Biochemist: The target is the hydrogenase maturation factor HypA from Fibrobacter sp.: MHEHHAVQNLVNQAVEKAESKKVVKVCFGLGELVGFDDESIGLYFDQMKSGTLLEGATLEIKHYLPKLQCKDCSLIFEDPDRKFICPSCSSTSLSLKSGKEFFLESIETE

The starting binder is an antibody Fv, numbered sequentially along each chain: VH: EVQLQESGPSLVKPSQTLSLTCSVTGDSDFSDDWSWIRKFPGNKLEYMGYIFFNGEPYYHPSLKSRISITRDTSKNQHYLQLSSVTTEDTATYYCANGTLEYWGEGTLVTVSA VL: DIVLTQSPATLSVTPGDSVSLSCRASQSVSNFLHWYQQKSHESPRLLIKYAKRLASGIPSRFSGSGSGTDFTLSINSVETEDFGMYFCQQGSTLPWTFGGGTKLEIK

Computed backbone of the complex, before any changes:
């Protein structure tokens, strides 16, 4: 559901970036903390590509792990298991450095 | 587990602004993708709008001139404001996450003189 | 706006019966059709997402089928806890819309 808005924005960016060339592949970058479902992204992409330069294009989704910074010791770390605890000092006082983005990674044109 | 709780007045006079707060608690402090839904007498559900994690809102076209959805990420709260209310805005108001998987308990708001 | 028409409006059954609830969309919603249960004095509870995916913690007696415009929620061997309202909701085209609901009640 919330994927609809985000996918529409990236589809529009992909069409603009294509510069009138037919697109054969689109790659979206997805931060794991965004919480989007890959199947839903794919279904929205297939719906929105129809009748555009993206007609017939394939979609790849590249996932990015969350990256946090400890507010107490300044360590920057990846958190693949989503523990939300600093591995150096055990603090739970953290800030998000990355992992909550959804963006157009690349397109491939003919 | 994520838990949502609506708070605000249960009675609002016509022409006033209805203001509700949704407080979010649970295992993840980084989720900030939130929706407002209302249920009218007679079991009619209306999706009112959402605020996306980047701060961009979406509003139902019929409410667009009267609705505001905002957030305070430091408090894990998001807010609904509905201006110029009438008795037709009497409903149970729910907050929910962006996928509508987690819902608040709902709060009945009556608009009456 | 996409109109979702649910039928029947009311379905009276005895525990142990198997039932099917219908949701029909005024235009294709692809797989973006979700089902909710709402019991008296409770919040809606997500049952089925994307037409057929069972939500977390939902019993396997619930299942969903369909795509496009015609969707079905099935309950195999209704239990006493299943009585209440059932709503479909589409997430294909803004604004998101809900069906008018089906009341599942004890016979």
């Amino acid at each position: 559901m919330h994927e609809h808005h985000a996918v529409q924005n990236l589809v529009n960016q992909a069409v603009e970036k294509a510069e009138s060339k037919k697109v054969v592949k689109v790659c979206f970058g997805l931060g794991e903390l965004v919480g989007f479902d890959d199947e839903s992204i794919g279904l929205y992409f297939d719906q929105m590509k129809s009748g555009t330069l993206l007609e017939g294009a394939t979609l790849e989704i590249k996932h990015y792990l969350p990256k946090l910074q400890c507010k107490d010791c300044s360590l920057i770390f990846e958190d693949p298991d989503r523990k939300f605890i600093c591995p150096s000092c055990s603090s739970t006082s953290l800030s998000l450095k990355s992992g909550k983005e959804f963006f157009l990674e690349s397109i491939e044109t003919e | 587990e994520v838990q949502l709780q609506e708070s605000g007045p249960s009675l609002v006079k016509p022409s006033q602004t209805l203001s509700l707060t949704c407080s979010v608690t649970g295992d993840s402090d980084f989720s900030d993708d939130w929706s407002w839904i209302r249920k009218f007498p007679g079991n009619k559900l209306e999706y009112m709008g959402y605020i996306f994690f980047n701060g961009e809102p979406y509003y139902h076209p019929s409410l667009k001139s009267r609705i505001s959805i905002t957030r305070d990420t430091s408090k894990n709260q998001h807010y609904l404001q509905l201006s110029s209310v009438t008795t037709e805005d009497t409903a149970t108001y729910y907050c929910a996450n962006g996928t509508l998987e987690y819902w608040g308990e709902g709060t009945l708001v009556t608009v009456s003189a | 706006d996409i109109v979702l028409t649910q039928s029947p409006a009311t379905l009276s059954v005895t525990p142990g019966d198997s039932v099917s609830l219908s949701c029909r969309a005024s235009q294709s919603v692809s797989n973006f059709l979700h089902w909710y249960q709402q019991k008296s004095h409770e919040s809606p509870r997500l049952l089925i997402k994307y037409a057929k995916r069972l939500a977390s913690g939902i019993p396997s007696r619930f299942s969903g089928s369909g795509s496009g415009t015609d969707f079905t929620l099935s309950i195999n061997s209704v239990e006493t806890e299943d009585f209440g309202m059932y709503f479909c909701q589409q997430g294909s085209t803004l604004p998101w819309t809900f069906g008018g609901g089906t009341k599942l009640e004890i016979k």

How does it sit?

Structural biologist: Every structure and binding outcome here is computed, not measured. Both chains surround the target's N-terminus, M1 to A6. The heavy loops also reach target F36, K100 and a hydrophobic patch of L68, F84 and L96. The light loops cover the helix bearing S40, L43, Y44 and Q47, plus acidic D37 and E39.

Biochemist: Heavy T99, in CDR-H3, grazes target M1. Could T99N cost the binder some grip?

Structural biologist: No, the predicted grip tightens, and this becomes the running best. The asparagine brushes both M1 and H2, and its amide probably offers hydrogen bonds that threonine cannot reach.

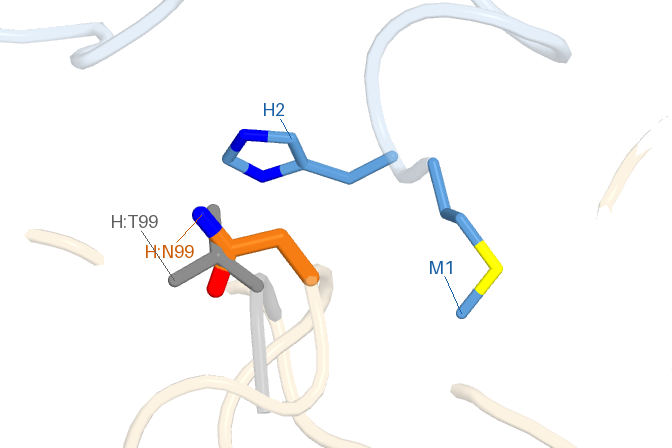
Heavy T99N beside target M1 and H2, with the old side chain gray, the new one orange and target residues blue. Here and below, any dashes link polar atoms that lie close in one sampled model; a bond that most other predictions lack is treated as absent in the text.

Biochemist: Heavy F52, in CDR-H2, rests against target H5, A6 and F36. What happens to binding with F52Q?

Structural biologist: It is predicted to deteriorate, so the swap is dropped. No reliable pose emerges, but a polar amide presumably replaces the ring poorly on that largely nonpolar surface.

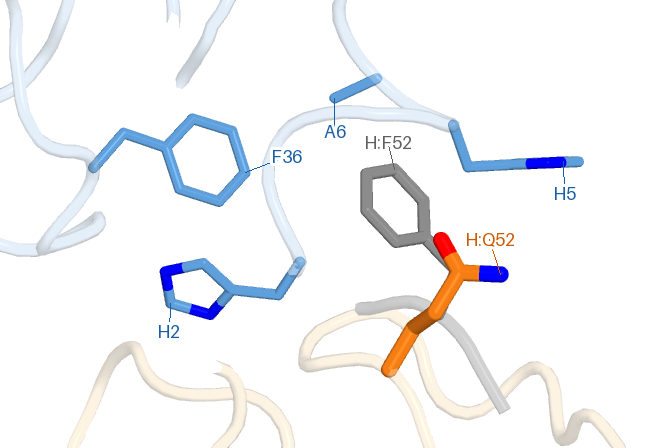
Heavy F52Q with target H2, H5, A6 and F36.

Biochemist: Heavy D29, in CDR-H1, forms a salt bridge with target R82. Would I regret ordering D29F?

Structural biologist: No, predicted binding improves, and the swap stays. The ring lies against target F84, L94 and L96, while its backbone hydrogen-bonds to K100. Covering that hydrophobic patch apparently outweighs losing both this salt bridge and heavy D32's with K100.

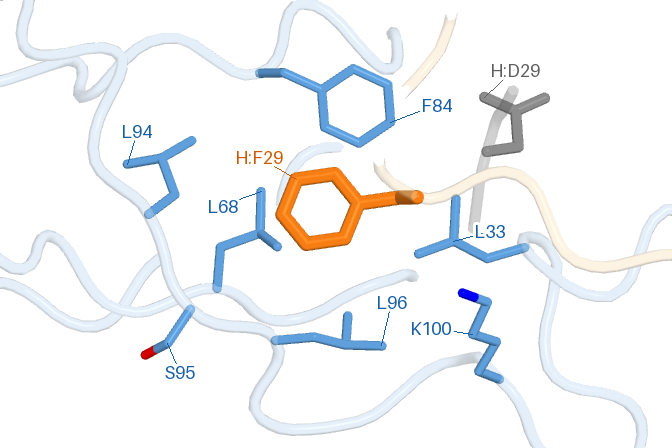
Heavy D29F, the old binder laid onto the new pose, with target L33, L68, F84, L94, S95, L96 and K100.

Biochemist: Heavy D33, also in CDR-H1, leans on target H2. Which way does D33S shift affinity?

Structural biologist: Sharply downward in the prediction, so we keep aspartate. The pose is too uncertain to read; perhaps serine lacks the reach or charge to partner the histidine.

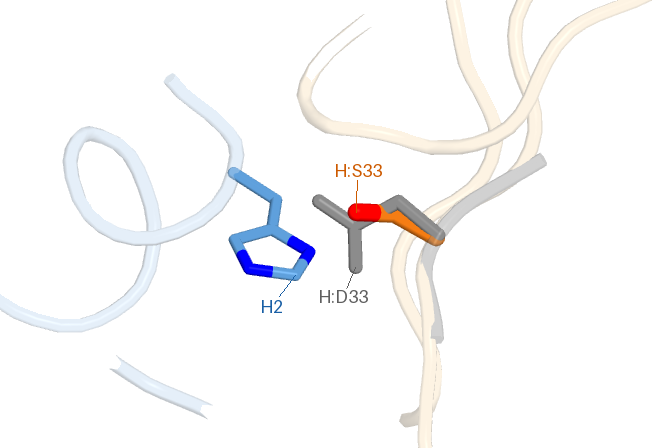
Heavy D33S with target H2.

Biochemist: Heavy W34 has no steady target contact, heavy F53 covers target V34 and F36, and light W96 meets M1 and H4. Could heavy W34L/F53L with light W96F weaken the hold?

Structural biologist: No, the modelled hold stays about as before, and the running best stands. Heavy L34 makes no steady contact either, heavy L53 retains V34, and light F96 keeps both partners. Smaller hydrophobic residues seem tolerated in this combination.

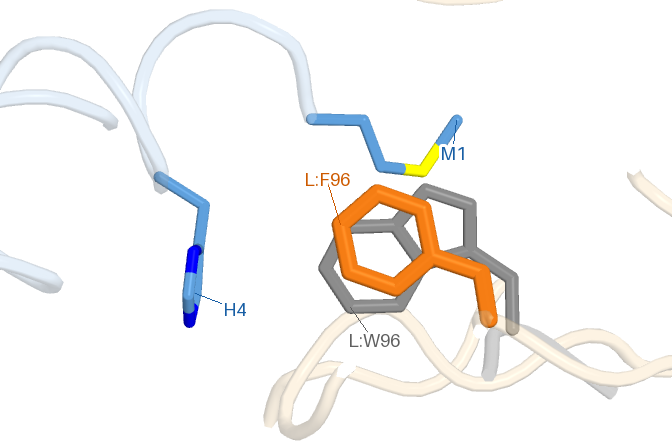
Light W96F with target M1 and H4.

Biochemist: Next round, heavy F53L with light N31L/G91S. Heavy F53 still covers target V34 and F36, light N31 skims L43, and light G91's backbone hydrogen-bonds to Y44. What happens?

Structural biologist: Predicted binding improves greatly, and all three swaps carry forward. Light S91 keeps the backbone bond, adds another hydrogen bond to Y44 and presses on M1. Both leucines make only glancing contact. Light F32 and Y50 gain packing on the target helix, though heavy N99 loses hydrogen bonds. The serine is a plausible cause, but it is never tested alone.

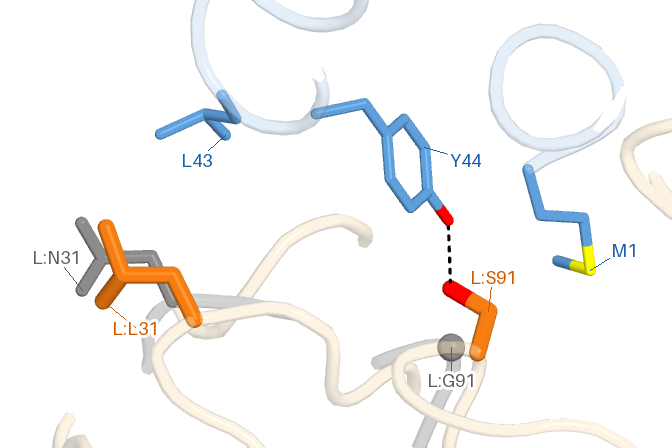
Light G91S and N31L with target M1, L43 and Y44.

Biochemist: Heavy D32 now hydrogen-bonds to target H2, while light L94 and W96, in CDR-L3, flank H4. Would I regret heavy D32H with light L94H/W96V?

Structural biologist: Probably; computed binding gets much worse, so we discard the set. Light H94 packs and hydrogen-bonds with H4, but light V96 shifts to M1 and heavy H32 only brushes K100. Heavy F29 also loses L68 and L94. Weaker contact with the N-terminal histidines may contribute, though the swaps cannot be separated.

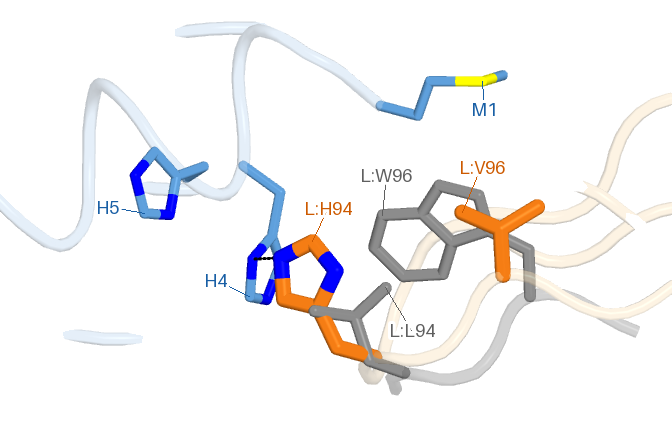
Light L94H and W96V with target M1, H4 and H5.

Biochemist: Heavy N54, in CDR-H2, just reaches target N9. Where does N54G send affinity?

Structural biologist: Downward, by prediction, so asparagine remains. Glycine makes no steady contact, and heavy D32 and Y50 lose hydrogen bonds to target H2 and H5. Extra flexibility may unsettle the loop.

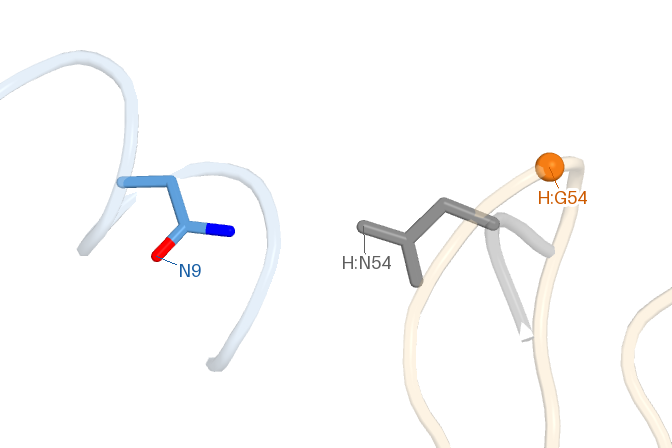
Heavy N54G with target N9.

Biochemist: Nearby, heavy E56 hydrogen-bonds to target H5. Could E56H cost some grip?

Structural biologist: Yes, the predicted grip loosens greatly, and the swap is rejected. Histidine finds no lasting partner. The glutamate's long reach and carboxylate probably suit H5 better.

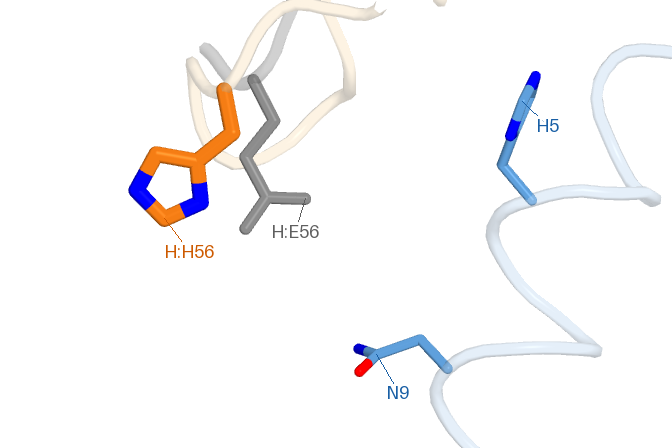
Heavy E56H with target H5 and N9.

Biochemist: Heavy D33 still rests on target H2. What does D33S do to the current running best?

Structural biologist: Predicted binding again deteriorates sharply, without a trustworthy pose, so aspartate stays. The same result on two backgrounds suggests it matters beside H2.

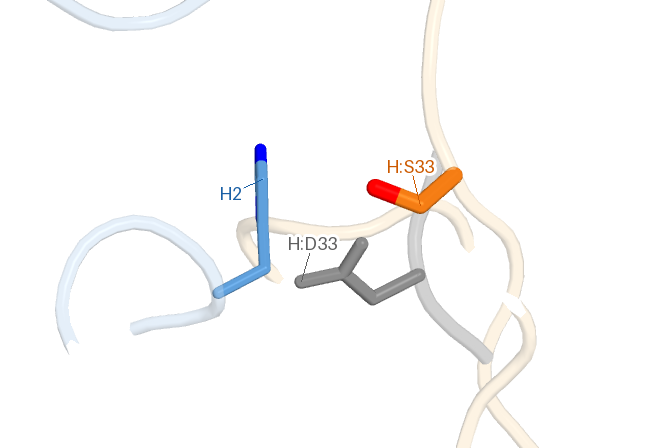
Heavy D33S with target H2.

Biochemist: Light R53, in CDR-L2, forms salt bridges with target D37 and E39 and hydrogen-bonds to S40. Would I regret R53N?

Structural biologist: Probably; modelled binding gets worse, and we keep arginine. Asparagine manages only a hydrogen bond to E39. Short and neutral, it likely cannot complement the acidic pair.

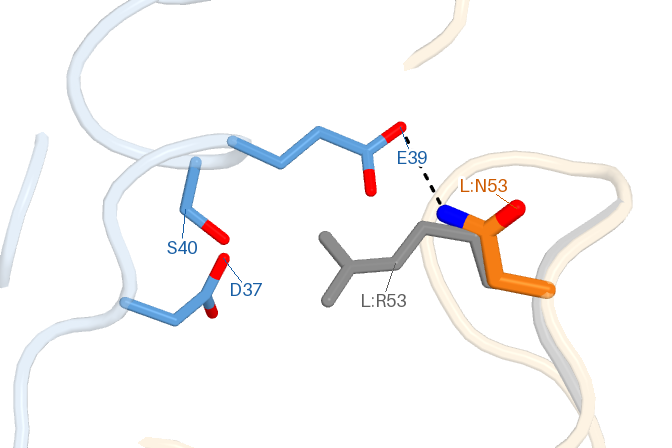
Light R53N with target D37, E39 and S40.

Biochemist: Back to heavy F52, on target H5, A6 and F36. Which direction does F52W move affinity?

Structural biologist: Downward in the prediction, so phenylalanine stays. Tryptophan keeps those contacts, adds H2 and hydrogen-bonds to H5, but heavy E56 loses its own bond to H5. The larger ring may displace a better partner.

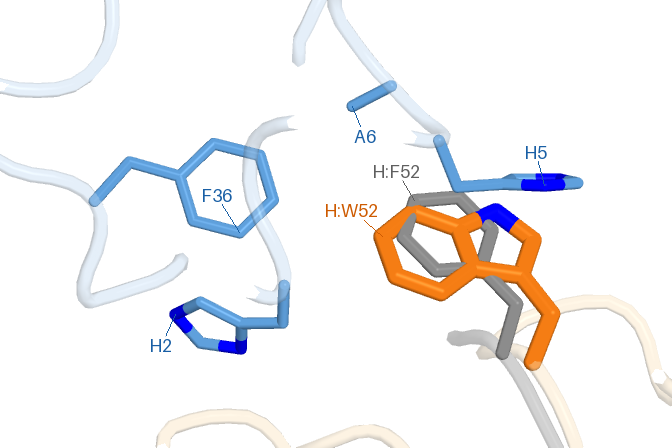
Heavy F52W with target H2, H5, A6 and F36.

Biochemist: Heavy E56 bonds to target H5, light F32 spans L43, Y44 and Q47, and light S92 bonds to Q47. Could heavy E56L with light F32L/S92M loosen the hold?

Structural biologist: Yes, the computed hold loosens greatly, and none is kept. Heavy L56 has no steady contact, and light L32 retains only Y44. Light M92 lies against Q47, with a backbone bond to H4. Losing the glutamate might suffice, given E56H, but the light swaps may contribute.

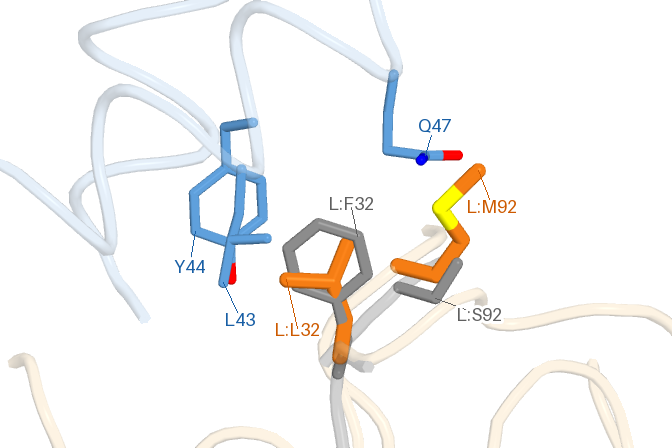
Light F32L and S92M with target L43, Y44 and Q47.

Biochemist: Heavy F29 now covers target L68, F84, L94, S95 and L96, heavy S31 meets K100, and heavy E101 has no steady contact. What happens with heavy F29L/S31N/E101K?

Structural biologist: Binding is predicted to deteriorate, so the running best holds. Heavy L29 keeps only F84 and the backbone bond to K100, heavy N31 grazes K100, and heavy K101 finds no partner. Reduced patch coverage is a plausible cause, though not isolated.

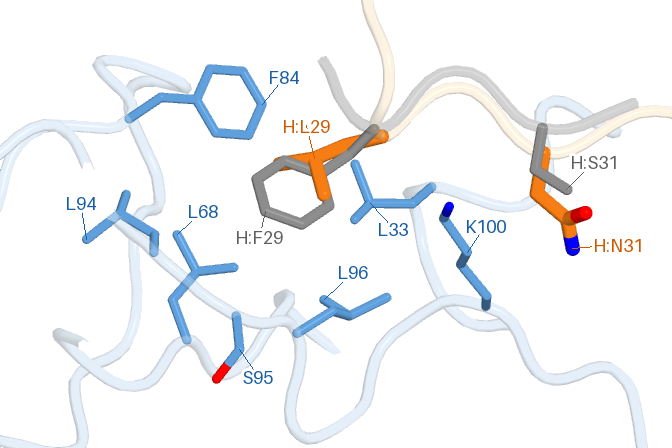
Heavy F29L and S31N with target L33, L68, F84, L94, S95, L96 and K100.

Biochemist: With heavy F29 on that patch, heavy D32 bonded to target H2, and heavy F52 on H5, A6 and F36, would I regret heavy F29I/D32Q/F52A?

Structural biologist: Probably; predicted binding gets far worse, and the set is dropped. Heavy I29 touches just L33 and F84, heavy Q32 meets H2 without the hydrogen bond, and heavy A52 loses contact. Removing two rings likely hurts, but the blame cannot be divided.

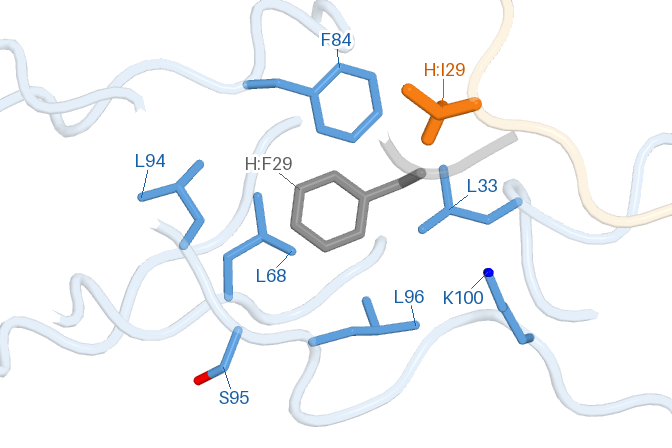
Heavy F29I with target L33, L68, F84, L94, S95, L96 and K100.

Biochemist: Heavy D32 bonds to target H2, light F32 spans L43, Y44 and Q47, and light L94 meets H4. Which way does heavy D32E with light F32L/L94I shift affinity?

Structural biologist: Downward, as modelled, so none carries forward. Heavy E32 loses H2 and light L32 loses Q47, although light I94 reaches both H4 and H5. Heavy F52 and E56 also let go of H5. Together, even conservative swaps seem to disturb the fit.

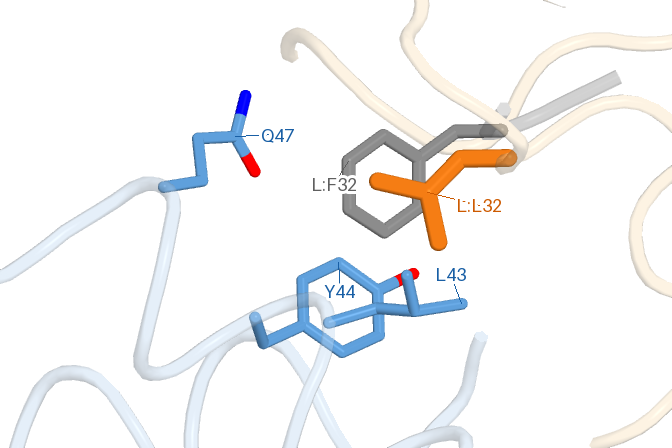
Light F32L with target L43, Y44 and Q47.

Biochemist: Could heavy E56Y, replacing the glutamate bonded to target H5, cost some grip?

Structural biologist: Yes, the predicted grip loosens greatly, and glutamate stays. Tyrosine makes no steady contact, and heavy F29 loses part of its patch, despite new hydrogen bonds elsewhere. Like histidine and leucine, it apparently cannot replace the carboxylate.

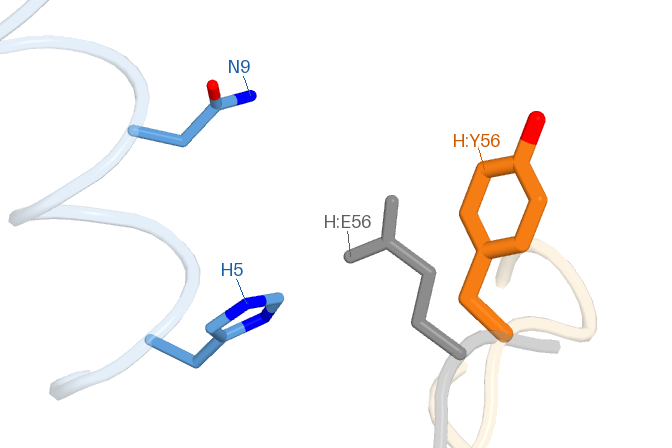
Heavy E56Y with target H5 and N9.

Biochemist: Heavy L53 skims target V34 and F36. What happens with L53M?

Structural biologist: Predicted binding stays about level, so leucine remains. Methionine sits more fully against both, while heavy S31 and D32 lose their contacts with K100 and H2. Those changes may cancel.

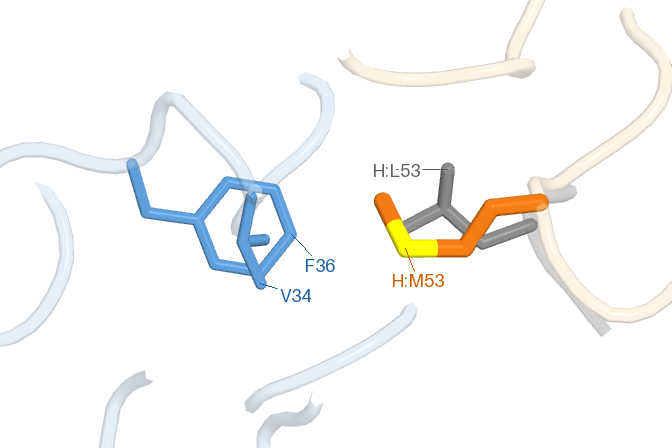
Heavy L53M with target V34 and F36.

Biochemist: Which design comes out best overall?

Structural biologist: The one with heavy D29F/F53L/T99N and light N31L/G91S: VH: EVQLQESGPSLVKPSQTLSLTCSVTGDSFFSDDWSWIRKFPGNKLEYMGYIFLNGEPYYHPSLKSRISITRDTSKNQHYLQLSSVTTEDTATYYCANGNLEYWGEGTLVTVSA VL: DIVLTQSPATLSVTPGDSVSLSCRASQSVSLFLHWYQQKSHESPRLLIKYAKRLASGIPSRFSGSGSGTDFTLSINSVETEDFGMYFCQQSSTLPWTFGGGTKLEIK

It is predicted to bind far better than the start, with moderate confidence in the interface.

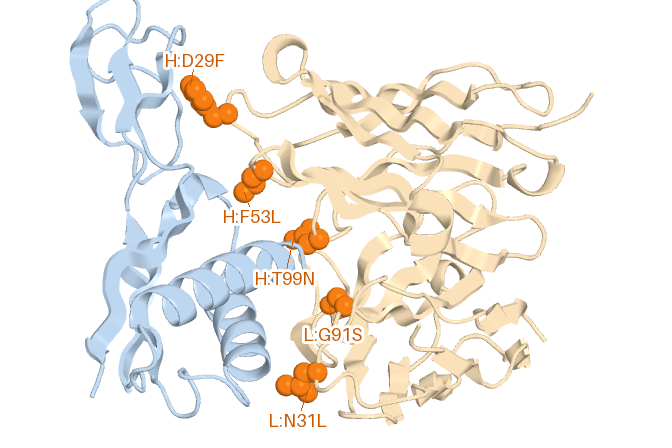
The final complex, target pale blue and binder pale orange, with side chains that differ from the start as orange spheres.

Biochemist: So what does this target want from a binder?

Structural biologist: Around the target's N-terminal histidines, the predictions favor aspartate at heavy 33, glutamate at heavy 56 and asparagine at heavy 99. They favor phenylalanine at heavy 29 for the F84, L94 and L96 patch, phenylalanine at heavy 52 against H5, A6 and F36, and arginine at light 53 facing D37 and E39.

Support for heavy D32 beside H2, light S91 beside M1 and Y44, and light F32 along the helix comes only from combined swaps. Heavy 53 appears to accept several hydrophobic side chains.

The predictions argue against stripping the charge from heavy 33, heavy 56 or light 53, putting glycine at heavy 54, or making heavy 52 polar or bulkier. An added contact seems to help little when it costs a neighbor its hydrogen bond.